Recognition of a plasmid stabilization protein by an antibody Fv

The target was a plasmid stabilization protein from the Microgenomates group, with the sequence: MAYKIAYHRRVDKFFAHATQKERERIIKHIETIAQNPFTSYTNLSVLTGTLNGFRLRVGNIRVVYELDTKNQIIYVAKINHRGSIYTR

The starting binder was an antibody Fv: VH: EVQLVESGGGLVQPGGSLRLSCAASGFTISDYYMHWVRQAPGKGLEWVASIDTTPPDIYYADSVKGRFTISADTSKNTAYLQMNSLRAEDTAVYYCAREGEDDDDSLDDALDYWGQGTLVTVSS VL: DIQMTQSPSSLSASVGDRVTITCRASQSIYKWLAWYQQKPGKAPKLLIYSASTLHSGVPSRFSGSRSGTDFTLTISSLQPEDFATYYCQQMFTNPSTFGQGTKVEIK

Backbone model:
């Protein structure tokens, strides 16, 4: 039932530079989704142009993830601040 | 046009040091991960190190940790690999490469441009 | 660390043959696998990224696929310029790792 969570290395980079409070908040939301990944969440939208891609909003933070439904894994692909100065 | 040009290779004794340079043109290195990948004569590719400057993010292969230091000088658009305490097994062609651009809705992690390489020979 | 096991280590083929090279990841890397071609004395060249997407300018005879942790590079009709060594690479987690390579030789 619960999906496994795998983090892309760019997400590890984000976590290394995030505050502990930000990191814990993001992880809690992702873990909640992993337990019931098909439940409707108000802060979650489908990522346009993808089969299983989603965008999660946690305050000013945007989390992009993809579901592997066959293997029951959430791949957390990217995390950015809204209007991030790190967009290049 | 994107170009990467490595320099600084040569013959060095075991225990010696070399600094490799990777001069980039056609893009700004502070916008991309830059990588060093090496290939021993007759052998396969081995990833060595990567750097992003904004925000800082640096990783090394276990085989070079503590001996090699990757860095970048954004004002010169150049990445570097400082190699200390060189060993015979470090003998290789060293390539620098750029990790491809990651757009917001697509994740395309690959080394899209490579230099032609610079030979490092560690021999008595 | 994620090991990439590539097979075969070498193969001999004729022009026009269909060639298949496989790469297996020791852990899940989802679709984040790239294929490179390297000719003797030259730098590697990106062929395929995200398991199945052709890099710009790569001939359509090259294709990639994924099934779980198994990845396949296929050349549908081998051409004289395709005799080279092929590598897979994962960049999902650090350290990044390459397969050991597959040399494709003329028969």
């Amino acid at each position: 039932m619960a999906y496994k969570i795998a983090y892309h290395r760019r997400v590890d980079k984000f976590f290394a530079h995030a505050t502990q409070k930000e990191r814990e908040r993001i992880i809690k939301h992702i873990e909640t989704i992993a337990q019931n990944p098909f439940t409707s969440y108000t802060n979650l939208s489908v990522l346009t142009g993808t089969l299983n891609g989603f965008r999660l909003r946690v305050g000013n933070i945007r989390v992009v993830y993809e579901l592997d439904t066959k293997n029951q894994i959430i791949y957390v692909a990217k995390i950015n601040h809204r209007g991030s100065i790190y967009t290049r | 046009e994107v170009q990467l040009v490595e320099s600084g290779g040569g013959l060095v004794q075991p225990g010696g040091s070399l600094r490799l340079s990777c001069a980039a043109s056609g893009f700004t290195i502070s916008d991309y991960y830059m990588h060093w990948v090496r290939q021993a004569p007759g052998k396969g590719l081995e990833w060595v190190a990567s750097i992003d400057t904004t925000p800082p993010d640096i990783y090394y292969a276990d085989s070079v940790k503590g001996r090699f230091t990757i860095s970048a000088d954004t004002s010169k658009n150049t990445a570097y690999l400082q190699m200390n305490s060189l060993r015979a097994e470090d003998t290789a062609v060293y390539y620098c490469a750029r990790e491809g651009e990651d757009d917001d809705d697509s994740l395309d992690d690959a080394l899209d441009y490579w230099g032609q390489g610079t030979l490092v020979t560690v021999s008595s | 660390d994620i090991q990439m096991t590539q097979s075969p280590s070498s193969l001999s083929a004729s022009v026009g043959d269909r060639v298949t090279i496989t790469c297996r990841a020791s852990q899940s890397i989802y679709k984040w696998l790239a294929w490179y071609q390297q000719k003797p004395g030259k730098a590697p060249k990106l062929l395929i990224y995200s398991a199945s997407t052709l890099h710009s300018g790569v001939p359509s005879r090259f294709s990639g696929s994924r099934s779980g942790t198994d990845f396949t590079l296929t050349i549908s009709s081998l051409q004289p310029e395709d005799f080279a060594t092929y590598y897979c690479q994962q960049m999902f987690t650090n350290p990044s790792t390459f397969g050991q390579g597959t040399k494709v030789e003329i028969k």

The site combined a basic helix (Arg9, Arg10, Lys13, His17), the adjoining His8, strands bearing Arg55, Arg62, Glu66, Tyr75 and Lys78, and a tail ending at Arg88. Binder residues are labelled heavy or light, and unlabelled residues belong to the target. Numbering is sequential along each chain. All structures and outcomes were computed rather than measured. Each design was made from the baseline, the best design up to that point.

1. With heavy p.Ile29Leu, binding was expected to stay level with the baseline. Neither isomer made a lasting target contact from this CDR-H1 position, and the mutation was not kept.

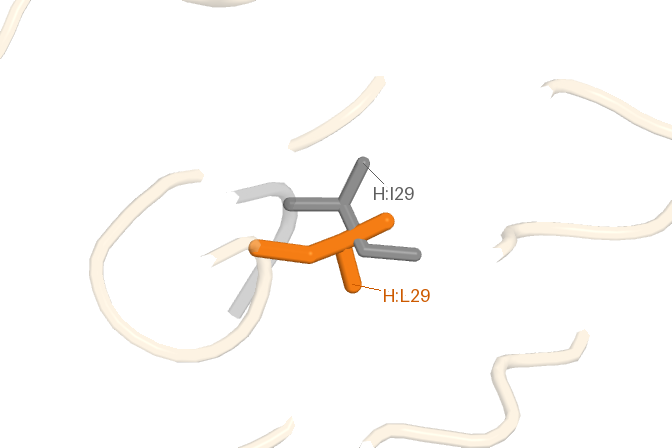
Heavy p.Ile29Leu, with the old side chain gray and the new one orange; target residues, blue in close-ups, are too distant to appear here. The close-ups each come from a single predicted structure, whose polar contacts are dashed; some don't hold up in repeat predictions, and the text doesn't count them.

2. When the binder acquired light p.Ser28Gln, the complex was predicted to be less stable. The CDR-L1 serine had hydrogen-bonded to Tyr75. Glutamine may have been too long for that geometry, but the variant could not be placed reliably on the target.

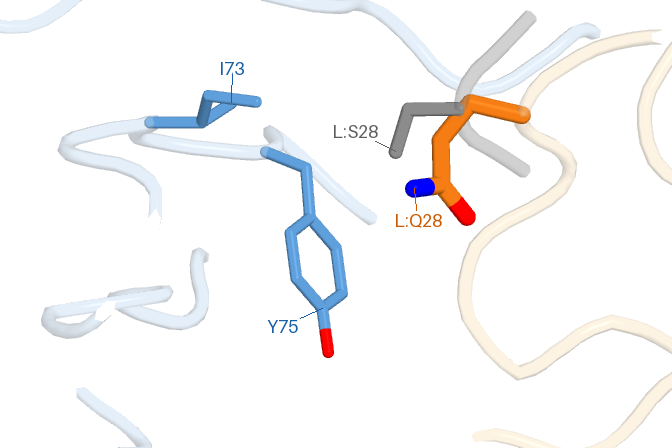
Light p.Ser28Gln with target Ile73 and Tyr75.

3. Heavy p.Thr54Trp left the predicted interaction essentially unaffected and was not retained. This CDR-H2 position gave up a backbone hydrogen bond to Arg88, and the indole only grazed Lys13. A new backbone hydrogen bond from heavy Pro55 to Lys13 and packing of heavy Asp109 against His8 may have compensated.

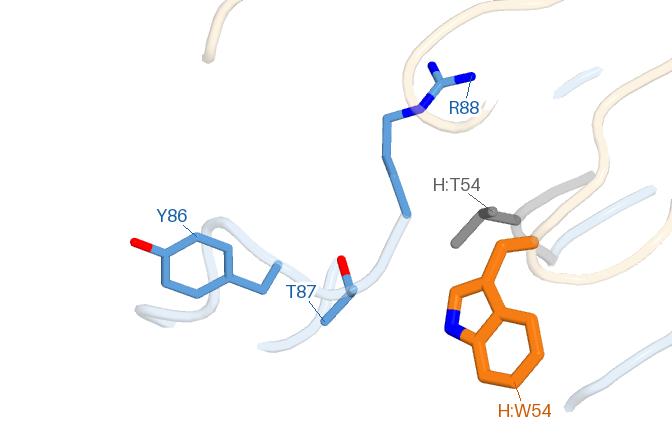
Heavy p.Thr54Trp with target Tyr86, Thr87 and Arg88.

4. Heavy p.Asp104Glu was assessed and, in the prediction, outperformed the baseline. The CDR-H3 aspartate had made a backbone hydrogen bond to Lys78. Glutamate instead lay against Arg62, forming a salt bridge and a backbone hydrogen bond, probably because its extra methylene brought the carboxylate within reach. Elsewhere, heavy Tyr33 gained packing against Arg10 as heavy Asp109 lost its salt bridge there. This design became the baseline.

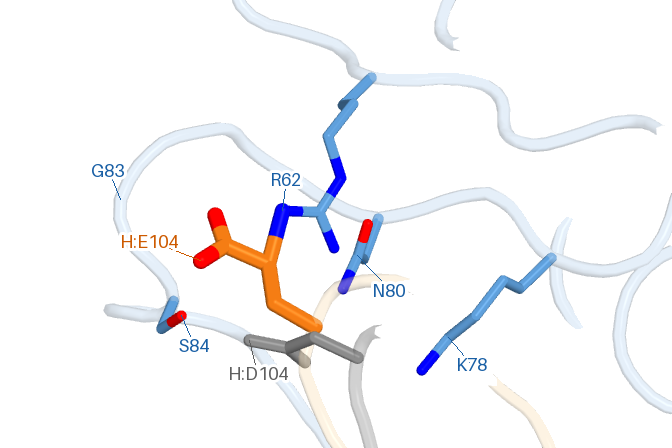
Heavy p.Asp104Glu with target Arg62, Lys78 and Asn80.

5. The heavy p.Tyr33Arg/p.Asp52Gly variant was predicted to bind less tightly than the baseline. A ring resting against Arg10 gave way to a positive charge near Arg9 and Lys13, while glycine removed the aspartate's salt bridge to Lys13. Both mutations plausibly worsened the charge match with the basic helix, although their effects were not separated.

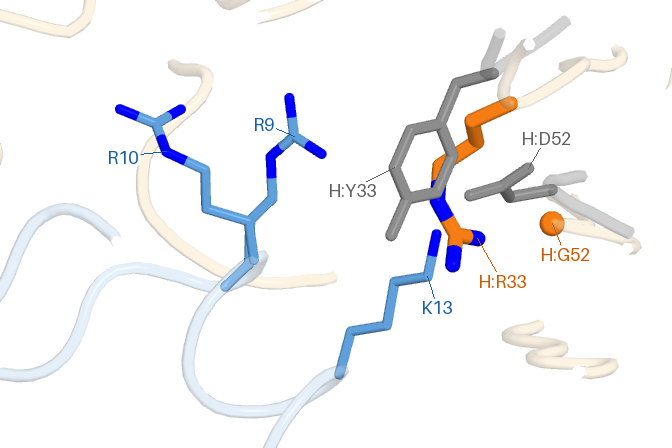
Heavy p.Tyr33Arg/p.Asp52Gly with target Arg9, Arg10 and Lys13.

6. Once heavy p.Asp108Tyr was introduced, binding was expected to increase. Neither residue touched the target consistently, and heavy Asp102 lost its salt bridge to Lys78, so the contacts did not explain the gain. Reduced repulsion within the very acidic CDR-H3 was one possibility. The mutation joined heavy p.Asp104Glu in the baseline.

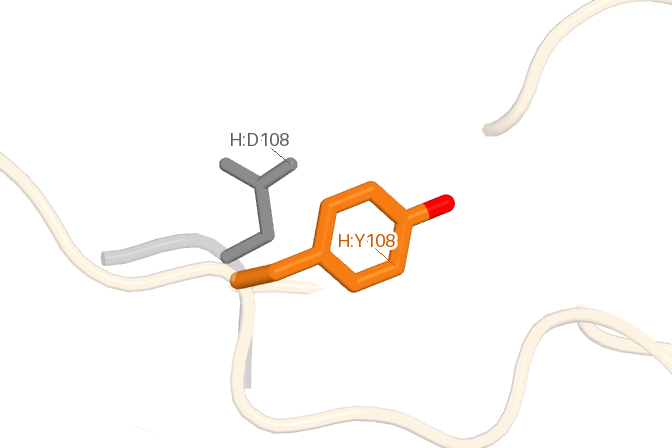
Heavy p.Asp108Tyr, with no target residue near enough to draw.

7. With heavy p.Asp109Val/light p.Lys31His, the modelled complex was far less stable. Heavy Asp109 had hydrogen-bonded to His8, packed against it and paired with Arg9; valine kept only the packing. Light Lys31 had formed a salt bridge with Glu66, whereas histidine merely rested against Glu66 and Tyr75. The lost charge pairs were a likely cause, though either mutation could have dominated.

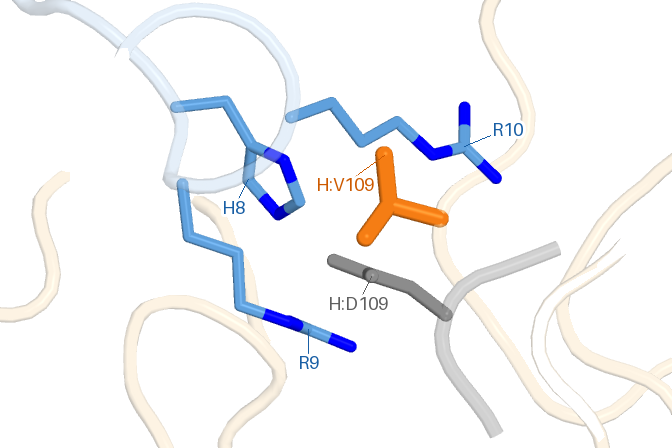
Heavy p.Asp109Val with target His8, Arg9 and Arg10.

8. In the heavy p.Leu107Asn/light p.Tyr30Arg design, the predicted interaction suffered greatly. Leucine had covered His8, Arg10, Ala77 and Lys78; the polar asparagine packed only against His8 and hydrogen-bonded to the Ala77 backbone. Light Tyr30 had hydrogen-bonded to Glu66 and lain against it and Tyr75. Arginine kept the Tyr75 contact and paired with Glu66 and Asp68, but light Arg66 lost its own bridge to Asp68. The new salt bridges apparently did not repay these losses.

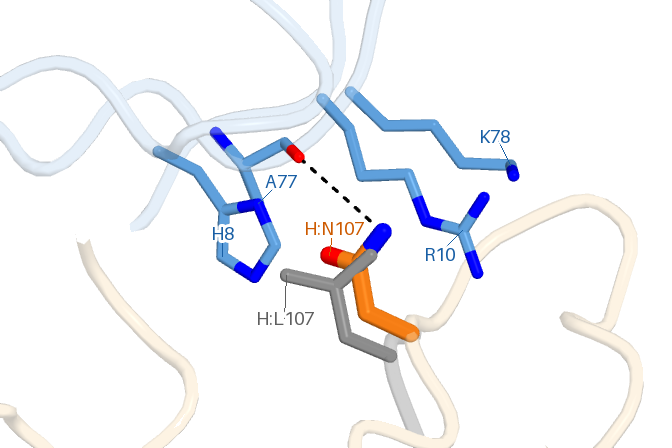
Heavy p.Leu107Asn with target His8, Arg10, Ala77 and Lys78.

9. On assessment, heavy p.Glu99Gln/p.Glu101Tyr fell far short of the baseline in predicted binding. Heavy Glu99 had formed salt bridges with Arg9 and Arg10, while heavy Glu101 only brushed Thr87. Neutralizing the former seemed the likelier cause, but no dependable model of the complex emerged.

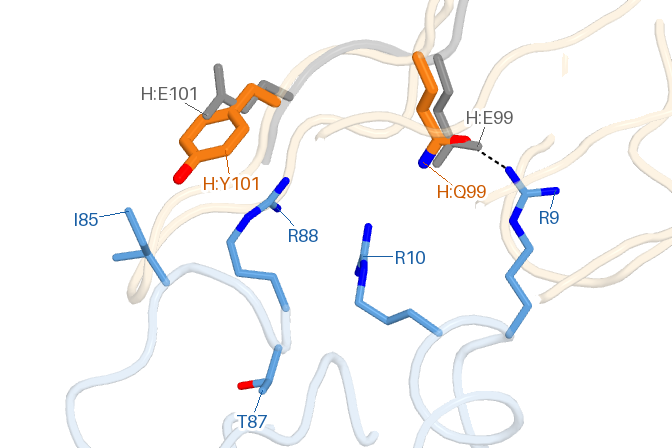
Heavy p.Glu99Gln/p.Glu101Tyr with target Arg9, Arg10, Thr87 and Arg88.

10. The heavy p.Asp103Tyr variant was computed to bind less tightly than the baseline. A backbone hydrogen bond to Lys78 was exchanged for packing against Tyr86. Heavy Asp105 also lost its salt bridge to Arg62, suggesting that the ring disturbed the loop's fit to the basic strands.

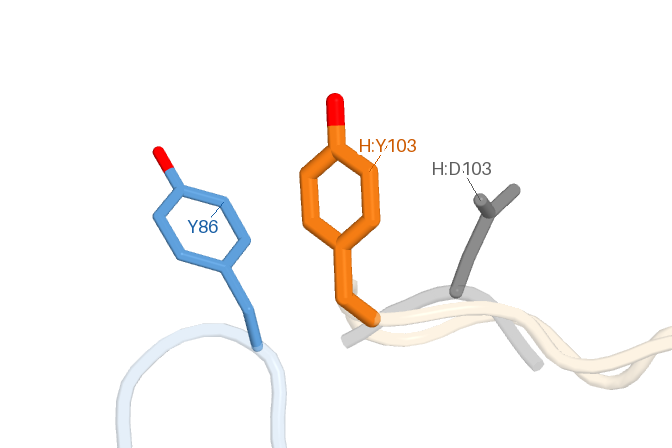
Heavy p.Asp103Tyr with target Tyr86, the old binder superimposed on the new pose.

11. With heavy p.Asp31Trp/light p.Phe92Leu, binding was expected to decrease sharply. Heavy Asp31 had made a backbone hydrogen bond to Arg88. Light Phe92, in CDR-L3, had nestled among Ala6, Tyr7, His8 and Tyr75, its main chain hydrogen-bonded to that of Arg9. Leucine may have filled this space poorly, but the variant's placement was uncertain and the tryptophan could also have been responsible.

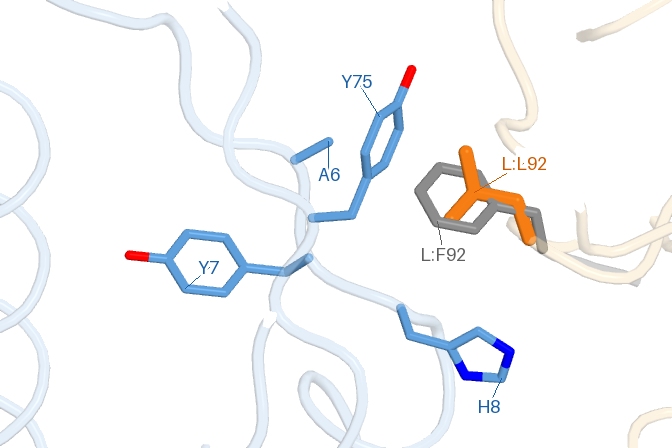
Light p.Phe92Leu with target Ala6, Tyr7, His8 and Tyr75.

12. Given heavy p.Asp52Gly/light p.Phe92Arg, the complex was predicted to be far less stable. Glycine removed the carboxylate that had paired with Lys13 and Arg88, and arginine put a positive charge in place of the well-packed ring near Arg9. Either could have been costly, and the new contacts could not be modelled with confidence.

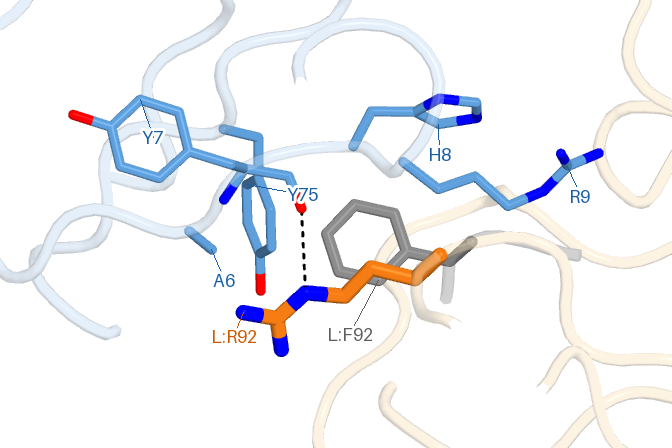
Light p.Phe92Arg with target Ala6, Tyr7, His8, Arg9 and Tyr75.

13. With light p.Ser28Thr, the computed interaction suffered. Threonine preserved serine's hydrogen bond and packing with Tyr75, so local contacts offered no explanation. Heavy Ser30 and heavy Asp52 lost their bonds to Arg88, however, hinting that even an added methyl group shifted the binder.

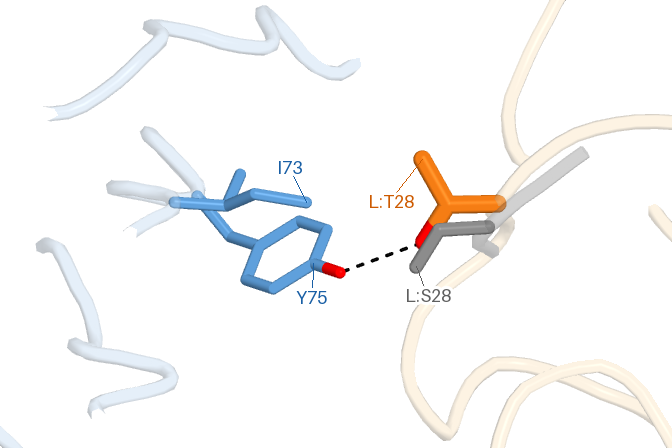
Light p.Ser28Thr with target Ile73 and Tyr75.

14. Heavy p.Ser30Arg was predicted to perform like the baseline and was not kept. A backbone hydrogen bond to Arg88 became a glancing contact, which suggested that this bond alone contributed little.

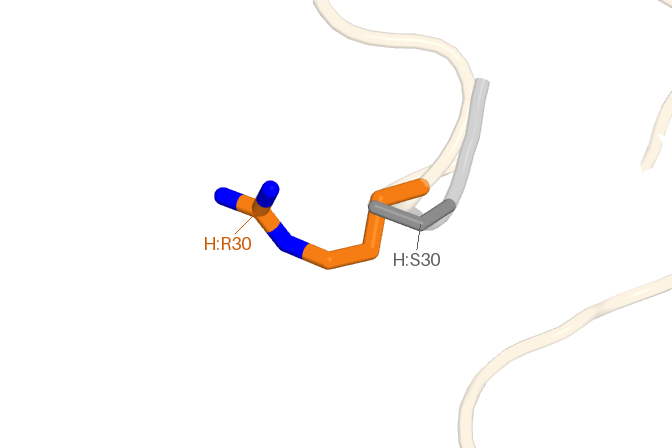
Heavy p.Ser30Arg, with no target residue close enough to show.

15. The light p.Tyr30Arg/p.Asn94Met variant was expected to bind far less tightly than the baseline. The tyrosine had engaged Glu66 and Tyr75, whereas the asparagine scarcely reached Arg9. No trustworthy pose was obtained. Light p.Tyr30Arg, shared with design 8, was the stronger suspect, although it was not tested alone.

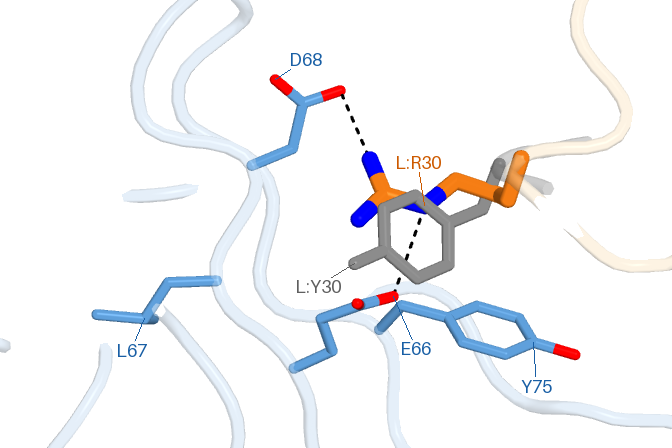
Light p.Tyr30Arg with target Glu66, Leu67, Asp68 and Tyr75.

16. Once heavy p.Pro55Asp/light p.Thr93Asn was introduced, binding was expected to decrease. Proline had packed against Lys13 and His17; aspartate hardly met either, and neighbouring heavy Pro56 lost its backbone hydrogen bond to His17. The light position stayed peripheral. Proline's shape and rigidity may have mattered more here than a complementary charge.

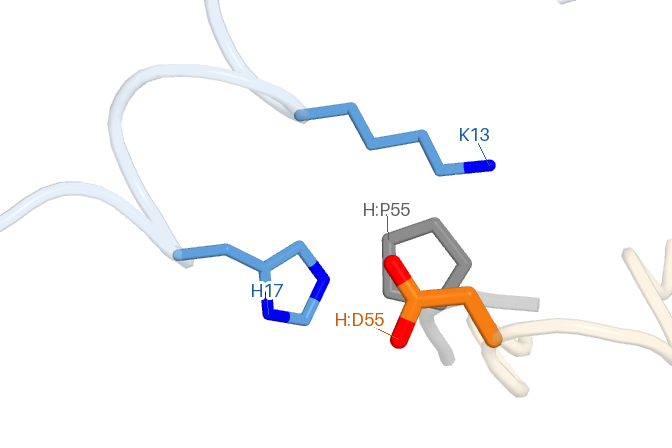
Heavy p.Pro55Asp with target Lys13 and His17.

17. When the binder acquired heavy p.Tyr32Arg/p.Leu107Thr, the complex was predicted to be more stable. Arginine, like tyrosine, only skimmed Arg88. Threonine kept leucine's packing against His8 and Lys78 but not Arg10 or Ala77, and heavy Asp102 regained its salt bridge to Lys78. The smaller side chain may have let the loop settle, but that bridge had also returned in design 8, and neither mutation could be credited alone. Both were kept.

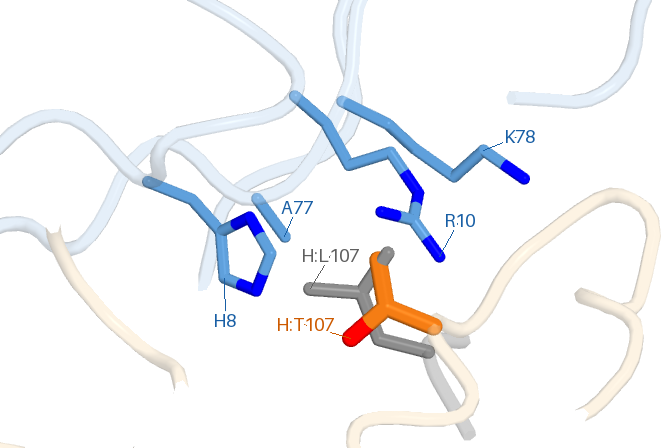
Heavy p.Leu107Thr with target His8, Arg10, Ala77 and Lys78.

The best design overall carried heavy p.Tyr32Arg/p.Asp104Glu/p.Leu107Thr/p.Asp108Tyr. Its interface was modelled with confidence, and its predicted binding was far better than the starting binder's.

Its sequence was: VH: EVQLVESGGGLVQPGGSLRLSCAASGFTISDRYMHWVRQAPGKGLEWVASIDTTPPDIYYADSVKGRFTISADTSKNTAYLQMNSLRAEDTAVYYCAREGEDDEDSTYDALDYWGQGTLVTVSS VL: DIQMTQSPSSLSASVGDRVTITCRASQSIYKWLAWYQQKPGKAPKLLIYSASTLHSGVPSRFSGSRSGTDFTLTISSLQPEDFATYYCQQMFTNPSTFGQGTKVEIK

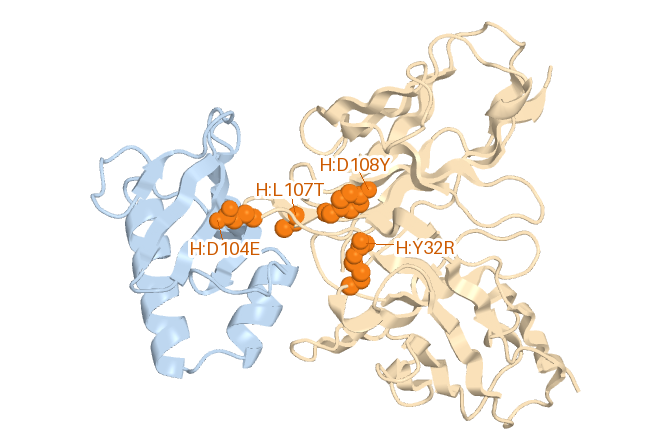
The final complex, with the target pale blue, the binder pale orange and side chains that differ from the start as orange spheres.

The predictions favored acidic side chains facing the target's basic surface: heavy Glu99, heavy Asp102 and heavy Asp109 around Arg9, Arg10 and Lys78, heavy Asp52 at Lys13 and Arg88, and heavy Glu104 and heavy Asp105 around Arg62 and Arg55. Placement seemed to count for more than total charge, since the longer glutamate was preferred at heavy 104 and tyrosine at the non-contacting heavy 108. The favored interface also had aromatic packing from light Tyr30, light Trp32 and light Phe92 around Tyr75 and His8, positive light Lys31 and light Arg66 opposite Glu66 and Asp68, proline at heavy 55 and a compact threonine at heavy 107.

The predictions disfavored enlarging light Ser28 or placing tyrosine at heavy 103. On the less certain evidence of paired mutations, they also argued against removing established salt bridges, replacing the rings at light 30 and light 92, and bringing positive charge close to the basic helix.